# Comparing minibinder variants against a HAD phosphatase

The target is a family IIIA HAD phosphatase from Lachnospiraceae.

Target sequence: MKNKTFALFPRFSISSIYTLDFEKLYQKGYRALLFDIDNTLVLHDEPAREETVALFHRMQAAGFKTAVLSNNGVERVGAFQDRVRADLVIPNAGKPKAKAYLQAVEQFGIEKGQALFFGDQLFTDILGGNRAEVPTVLVKPMGKEKYFHILLKRILEKPFLLAYQRNHALFQEEITAVV

Starting binder sequence: SEEEERREYATLEEVVREFFPYLRADGVTEEEMDDFEGKFREFLRHPEKYGVPEDEKRFIRVALEELRKVRQ

A model of the two together, with the target as the first chain:
């Protein structure tokens, strides 16, 4: 594909992971759910709360392998893992490099198309998943940005988000319509 | 950490340089680019108003430079 900004386009876009019907996702053939932490599962820098722990339990009860792929260091990711008990955590994931996504797919013994990656950032989460050929889901950021480097990232991503909205793929309906 | 932030900025510069040349082909309008350029300039004009760290000004200049190349 000669249009490189499609590498920044997610397969799907949703407002929140907390309202997804995981049984229907499983029935559609997905087997692993991969997540960023900040502004995807919890507010930036916040610990996992009871609702997040319950979410991981629901996903695992539905049959999914669960993973956290985060550019955060071992301390932040480890504290988060102590609460949620994902099947795999990869700190210092190096997103948007594809390595961590491919590592998760291989470790779970699944096909790339059977994983879904959830994140809120085009330049890291979505680009990394697209490079790995893992379907990506853009999640609306949960809260305001606390740090200038993240705010700057949002501003820089804005033109590509506008372009995405004009070229929006049809698959948004498949995730949200499976209520 | 400051080391994680520096790696993130290096990645952002690479992404900006790689993808900004395609903004028009992807349908971003001149009005939208005016808005983005204005924001980048405002950060450099009044960095203390927005809490722009000194070492991050270089990245903003890179982003502004790449945006202006697209608009020439």
């Amino acid at each position: 594909m000669k249009n490189k900004t499609f590498a920044l386009f997610p397969r799907f876009s949703i407002s929140s992971i907390y309202t997804l019907d995981f049984e229907k996702l499983y029935q559609k053939g997905y087997r692993a759910l991969l997540f960023d932490i900040d502004n995807t599962l919890v507010l930036h820098d916040e610990p996992a709360r009871e609702e997040t722990v319950a979410l991981f339990h629901r996903m695992q009860a539905a049959g999914f392998k669960t993973a956290v792929l985060s550019n955060n260091g071992v301390e932040r990711v480890g504290a988060f893992q102590d609460r949620v008990r994902a099947d795999l955590v990869i700190p210092n994931a190096g997103k948007p490099k594809a390595k961590a996504y491919l590592q998760a797919v291989e470790q779970f013994g699944i096909e790339k198309g059977q994983a879904l990656f959830f994140g809120d950032q085009l330049f890291t989460d979505i680009l990394g998943g697209n490079r790995a050929e893992v379907p990506t889901v853009l999640v609306k950021p949960m809260g305001k940005e606390k740090y200038f480097h993240i705010l700057l990232k949002r501003i820089l991503e804005k033109p590509f988000l506008l372009a995405y909205q004009r070229n929006h793929a049809l698959f948004q309906e498949e995730i949200t319509a499976v209520v | 950490s400051e080391e994680e932030e520096r790696r993130e900025y290096a990645t952002l510069e690479e992404v900006v340089r790689e993808f900004f040349p395609y903004l028009r082909a992807d349908g971003v309008t001149e009005e939208e680019m005016d808005d983005f350029e204005g924001k980048f300039r405002e950060f450099l004009r009044h960095p203390e108003k927005y809490g722009v760290p000194e070492d991050e000004k270089r990245f903003i200049r890179v982003a502004l430079e790449e945006l202006r190349k697209v608009r020439q």

All structures and binding outcomes described here are computed, not measured.

## Round 1

The starting binder, our first incumbent, is altered by G27E. Its predicted grip on the target loosens. Binder G27 lies in a loop and hydrogen-bonds through its backbone to target R166. The variant cannot be placed reliably on the target, so its contacts are unknown. Glycine allows backbone shapes that other residues resist, and this loop may need one. G27 stays.

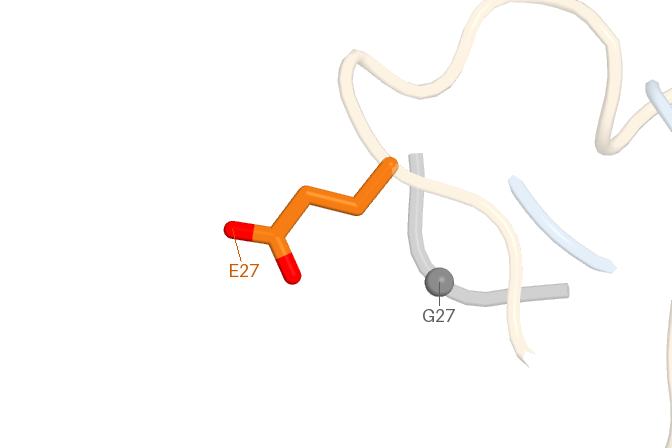
G27E is overlaid on the earlier pose, old side chain gray and new orange, with no target residue (blue in close-ups) near enough to draw. Throughout, dashed lines are the polar contacts of just the one model drawn; a bond that most other predictions lack is treated as absent in the text.

## Round 2

E8Q + Y22F — predicted call: no real difference. In helix 1, the neutral glutamine gives up E8's salt bridge to target K153 and only grazes that lysine and target H149. In the following loop, F22 rests against target K4 as the tyrosine does. Neither the bridge nor the hydroxyl appears essential, and the incumbent stands.

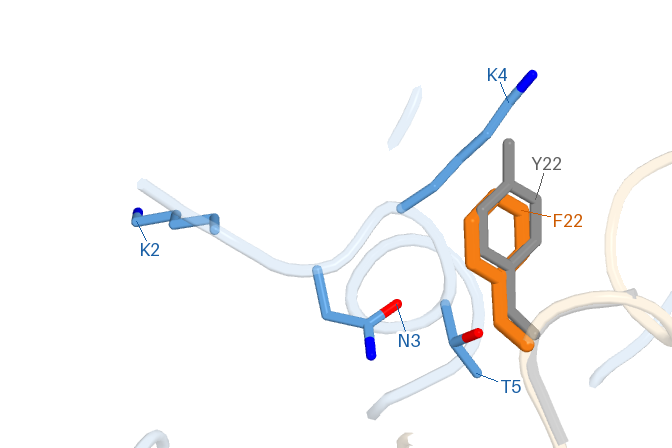
Y22F is shown with target K2, N3, K4 and T5.

## Round 3

Our calculations indicate that E4F + D26A strongly favors complex formation. In helix 1, position 4 trades a hydrogen bond to the backbone of target G73 for packing against target N71. In the loop, position 26 gives up hydrogen bonds to target N3 and T5, stays against T5 and now meets target F160. Nearby, binder Y22 gains contact with target T5, and the backbone of binder A25 bonds to target N3.

A methyl group may suit the neighborhood of an aromatic ring better than a carboxylate, which is costly to remove from water. The changes arrive together, however, so neither can claim the gain. Both enter the new incumbent.

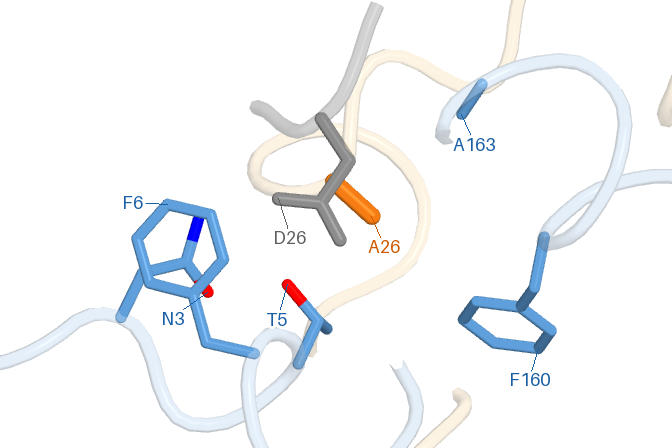
D26A is shown with target N3, T5, F6, F160 and A163.

## Round 4

The F40L + F59V variant's predicted engagement with the target intensifies. In helix 2, F40 touches target L152, I155 and L156, whereas L40 keeps only L156. In helix 3, F59 touches target L152 and L156, whereas V59 keeps only L152. Meanwhile, binder L12 gains contact with these same leucines. Smaller hydrophobic side chains may let the binder's helices settle more closely around this nonpolar patch. The pair is carried forward.

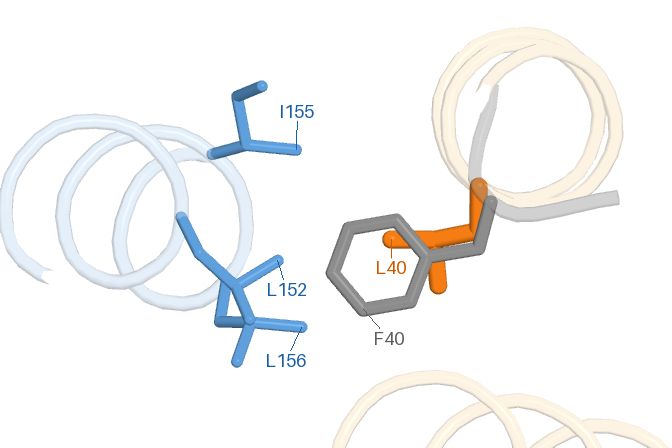
F40L is shown with target L152, I155 and L156.

## Round 5

The binder is altered by V52A. Its modelled grip stays much as it was. The loop valine leans on target F148, while alanine makes no lasting contact. Binder P53 also leaves F148, but binder Y50 takes up contact with it, which may compensate. The incumbent keeps V52.

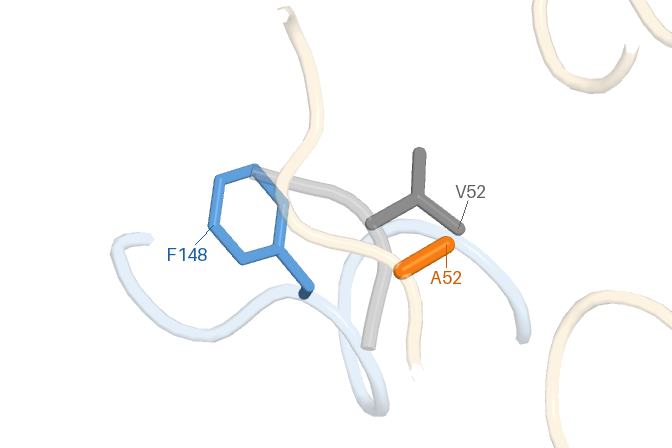
V52A is shown with target F148.

## Round 6

F19W + A25Y — predicted call: about the same. In helix 1, F19 nestles among target K4, T5, A7, L8 and L127, and tryptophan retains all but T5. In the loop, A25's backbone bond to target N3 gives way to a tyrosine that lies against target K2 and hydrogen-bonds to its backbone. The added bulk rearranges contacts without evident benefit, and neither change is kept.

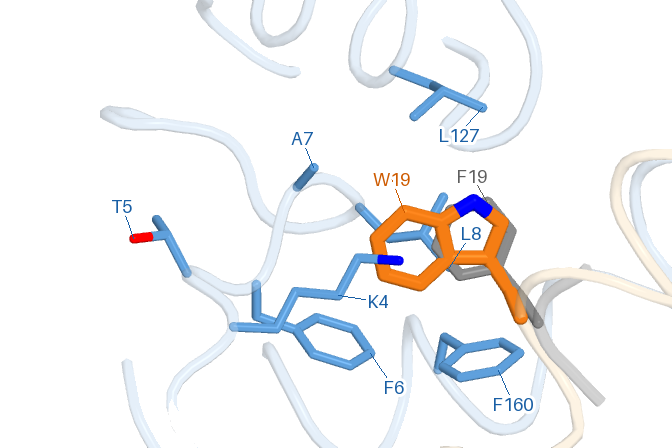
F19W is shown with target K4, T5, F6, A7, L8, L127 and F160.

## Round 7

Our calculations indicate that F4R + V28A is roughly neutral toward complex formation. Binder F4 rests on target N71 and N72, which arginine merely brushes. Shortening loop residue 28 nearly removes its contact with target P159, although binder L23 now reaches that proline and may fill in. The ring at position 4 seems dispensable in this setting. The incumbent is unchanged.

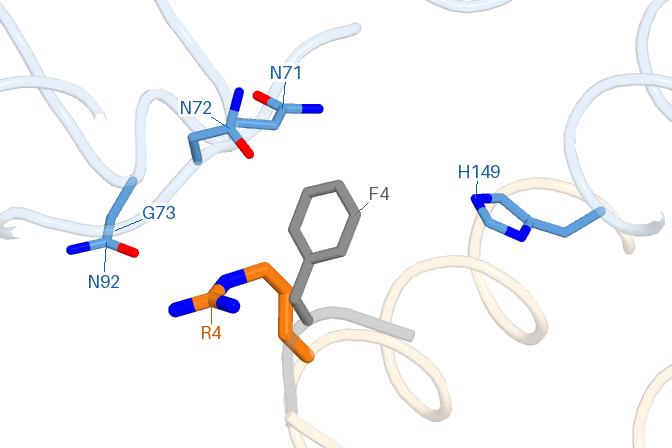
F4R is shown with target N71, N72, G73, N92 and H149.

## Round 8

The E18D + L23I variant's computed engagement remains about steady. In helix 1, E18 forms salt bridges with target K4 and R131, while the shorter aspartate is left with a backbone hydrogen bond to K4. In the loop, isoleucine meets target F160 just as leucine does. The bridges seem expendable, at least while position 18 stays negative. Neither change is adopted.

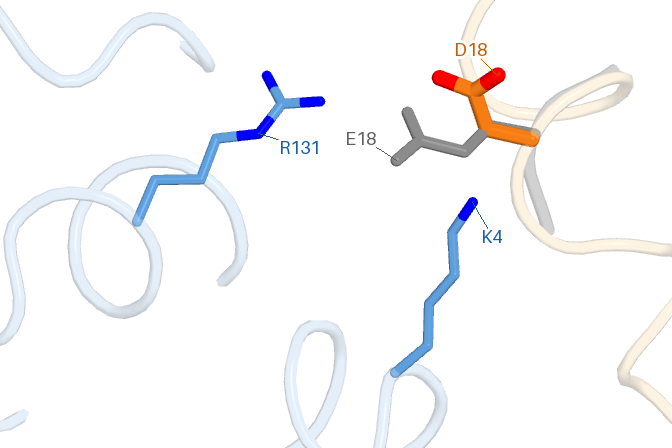
E18D is shown with target K4 and R131.

## Round 9

The binder is altered by E18K + F20D. Its predicted grip loosens sharply. In the incumbent's helix 1, E18 pairs with target K4 and R131, and F20 covers target L156 and F160. No trustworthy arrangement emerges for the variant, so any explanation rests on those earlier contacts. Lysine would bring positive charge to a positive site, and aspartate would put a charge against a nonpolar surface. Either or both could be responsible, and the pair is discarded.

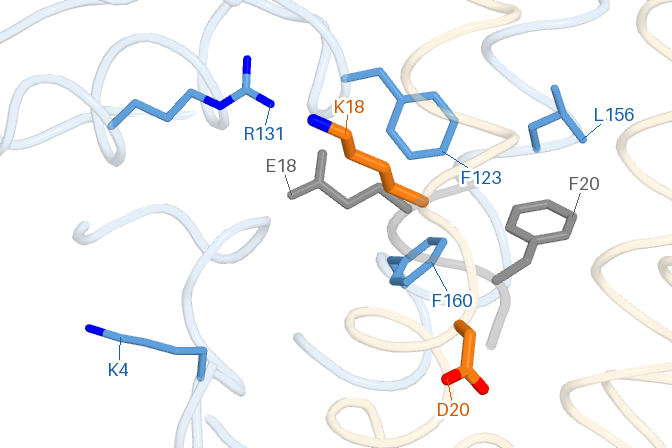
E18K + F20D is shown with target K4, F123, R131, L156 and F160.

## Round 10

Y22L + E42D — predicted call: little difference. Leucine preserves the loop tyrosine's packing against target K4 and T5, suggesting that position 22 does not need an aromatic ring. Position 42, in helix 2, has no persistent contact with the target as either acid. The incumbent holds.

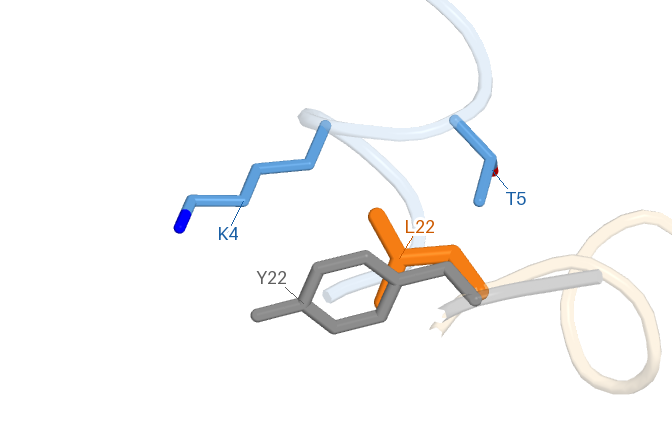
Y22L is shown with target K4 and T5.

## Round 11

Our calculations indicate that L12K + V59L disfavors complex formation. From helix 1, L12 fits among target F123, L152, K153 and L156. Lysine retains only K153, placing like charges close together. In helix 3, L59 keeps target L152 and adds L156. Lost hydrophobic packing and repulsion at position 12 offer a plausible explanation, although that change is not tested alone. L12 and V59 remain.

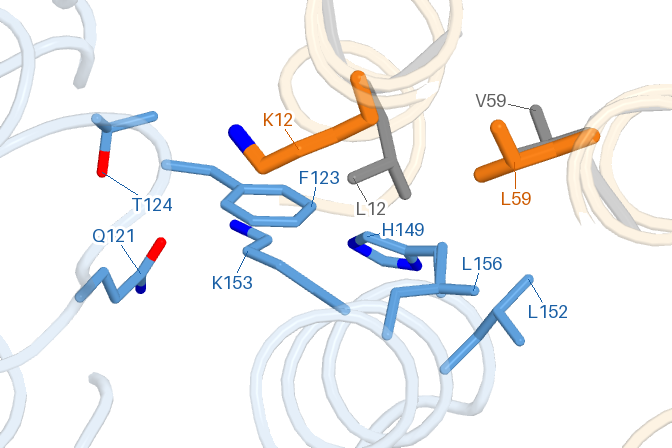
L12K + V59L is shown with target residues including F123, L152, K153 and L156.

## Round 12

The E18R + A26S variant's engagement is expected to fade. Arginine replaces E18's salt bridges with a positive charge near target R131. Serine at position 26 hydrogen-bonds to target T5 but loses alanine's contact with target F160, and the backbone bond from binder A25 to target N3 disappears. Repulsion would fit round 9, and a cost for polarity at position 26 would fit round 3, but this pair cannot separate them. Both changes are dropped.

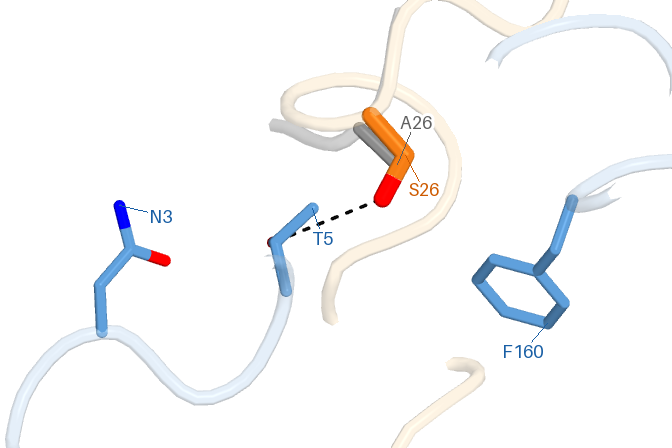
A26S is shown with target N3, T5 and F160.

## Round 13

The binder is altered by Y22F + G51Q. Its computed grip is essentially unchanged. Phenylalanine keeps the tyrosine's contacts with target K4 and T5, again suggesting that the hydroxyl adds little. Binder loop residue G51 only skims target F148, and glutamine finds no stable partner on the target. The incumbent continues.

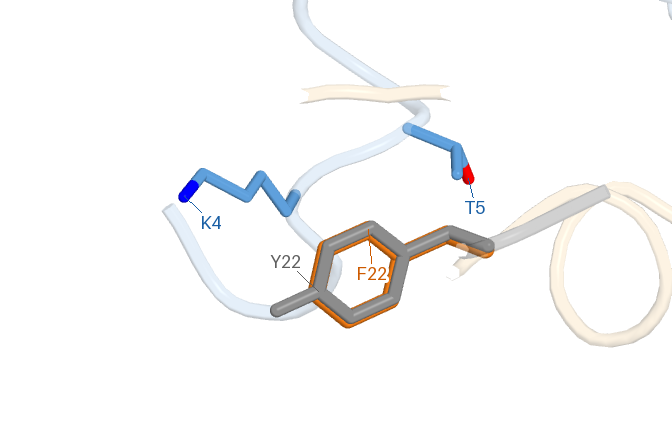
Y22F is shown with target K4 and T5.

## Round 14

F19E — predicted call: no appreciable difference. Of the ring's contacts with target K4, T5, A7, L8 and L127, glutamate retains only L8. Binder A25 and A26 also lose contact with target N3 and T5, respectively. Such losses would ordinarily suggest a penalty, so the contacts do not explain this result. F19 stays in the incumbent.

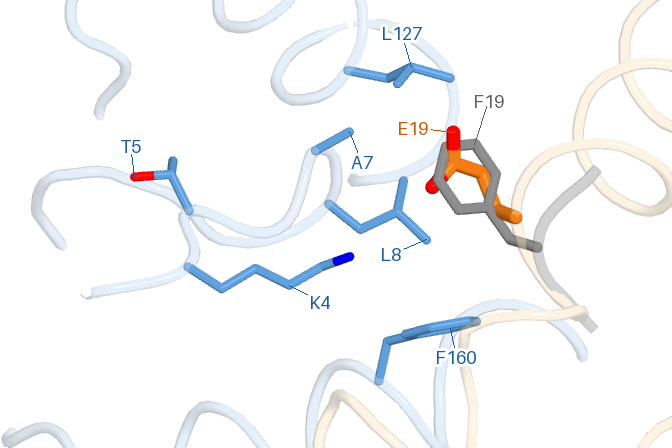
F19E is shown with target K4, T5, A7, L8, L127 and F160.

## Round 15

Our calculations indicate that V59W + I60Y works against complex formation. These helix 3 positions keep their partners: target L152 for residue 59, and target F148 and L152 for residue 60. In helix 2, however, binder E32, L40 and F43 lose their packing against target L162, L156 and F148, respectively. The larger rings may crowd that neighboring helix out of position. Neither is retained.

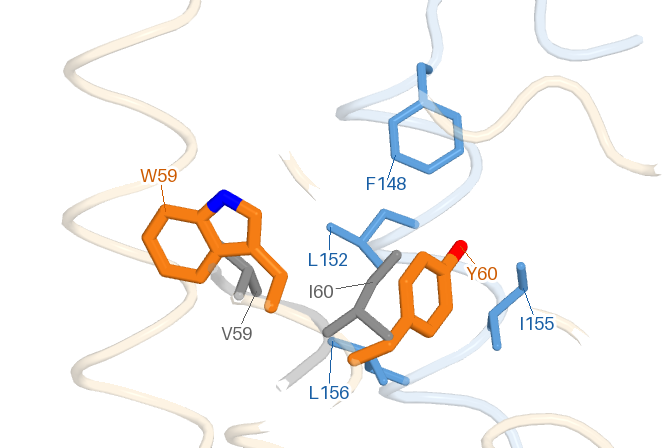
V59W + I60Y is shown with target F148, L152, I155 and L156.

## Round 16

The P53S variant's predicted engagement strengthens. The loop proline lies against target F148, whereas serine has no lasting target contact and binder Y50 meets F148 instead. Releasing proline's backbone constraint may help the loop settle. Yet Y50 makes the same contact in round 5 without a gain, so contacts alone do not account for the outcome. P53S joins the incumbent.

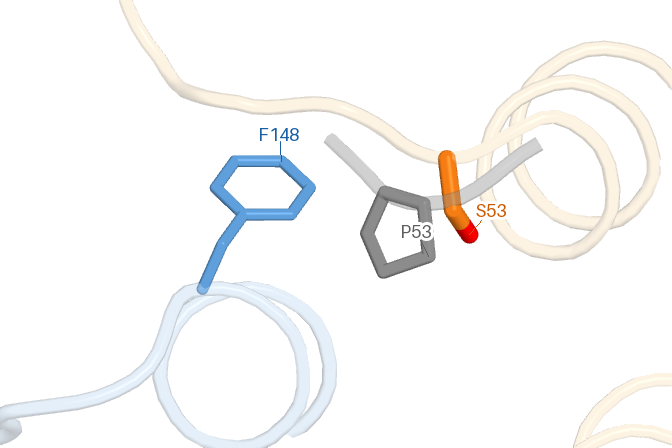
P53S is shown with target F148.

## Round 17

The binder is altered by F36L + E56G. Its modelled grip tightens. In helix 2, leucine preserves the phenylalanine's contacts with target I155, L156 and P159. In helix 3, E56 lies against target F148, H149 and L152 and bonds to the H149 backbone, while glycine scarcely reaches L152.

Helix 1 gains contacts, with binder E5 and E8 meeting target H149 and binder L12 regaining target L152. Removing bulk may allow that helix to sit closer, though the contribution of each change is unknown. Both are carried forward.

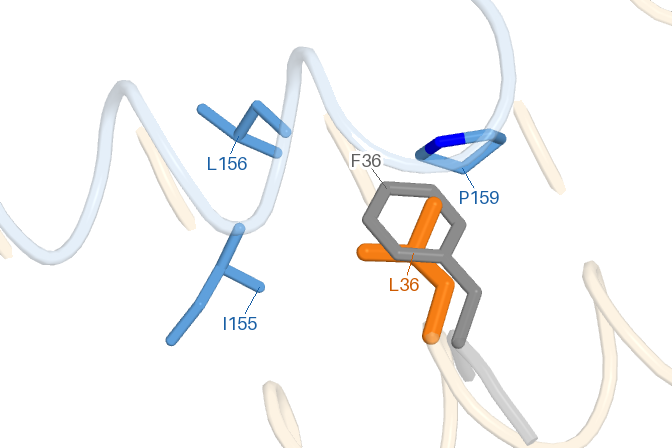
F36L is shown with target I155, L156 and P159.

## The resulting design

The round 17 variant is the best overall and carries E4F + D26A + F36L + F40L + P53S + E56G + F59V. It is predicted to bind far better than the starting design, with a confidently modelled interface.

Final binder sequence: SEEFERREYATLEEVVREFFPYLRAAGVTEEEMDDLEGKLREFLRHPEKYGVSEDGKRVIRVALEELRKVRQ

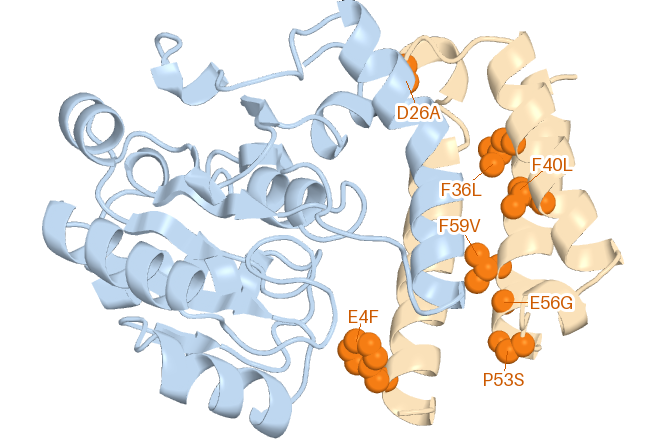
The whole complex is shown with the target pale blue, the binder pale orange and the side chains that differ from the start as orange spheres.

## What this target wants from a binder

The predictions favor hydrophobic coverage of target F148, L152, I155, L156, P159 and F160, together with nearby F123. Binder L12, V15, F20, L36, L40, F43, V59 and I60 carry much of this interface. Moderate size appears useful: the favored combinations have leucine at 36 and 40, valine at 59 and glycine at 56, while retaining leucine at 12 and phenylalanine at 20.

Around this core, the predictions favor an acidic binder residue at 18, facing target K4 and R131, and a small nonpolar residue at 26. Most of these preferences come from paired changes. Those for glycine over glutamate at 27 and serine over proline at 53 rest on isolated comparisons. Binder positions 4, 19, 22, 23, 28 and 52 touch the target but tolerate some substitution.

The predictions argue against charges at binder positions 12 and 20, positive charge at 18, glutamate at 27, and large aromatic rings together at 59 and 60. Overall, they favor compact nonpolar side chains against the target's hydrophobic helical surface, with compatible charges along its edge.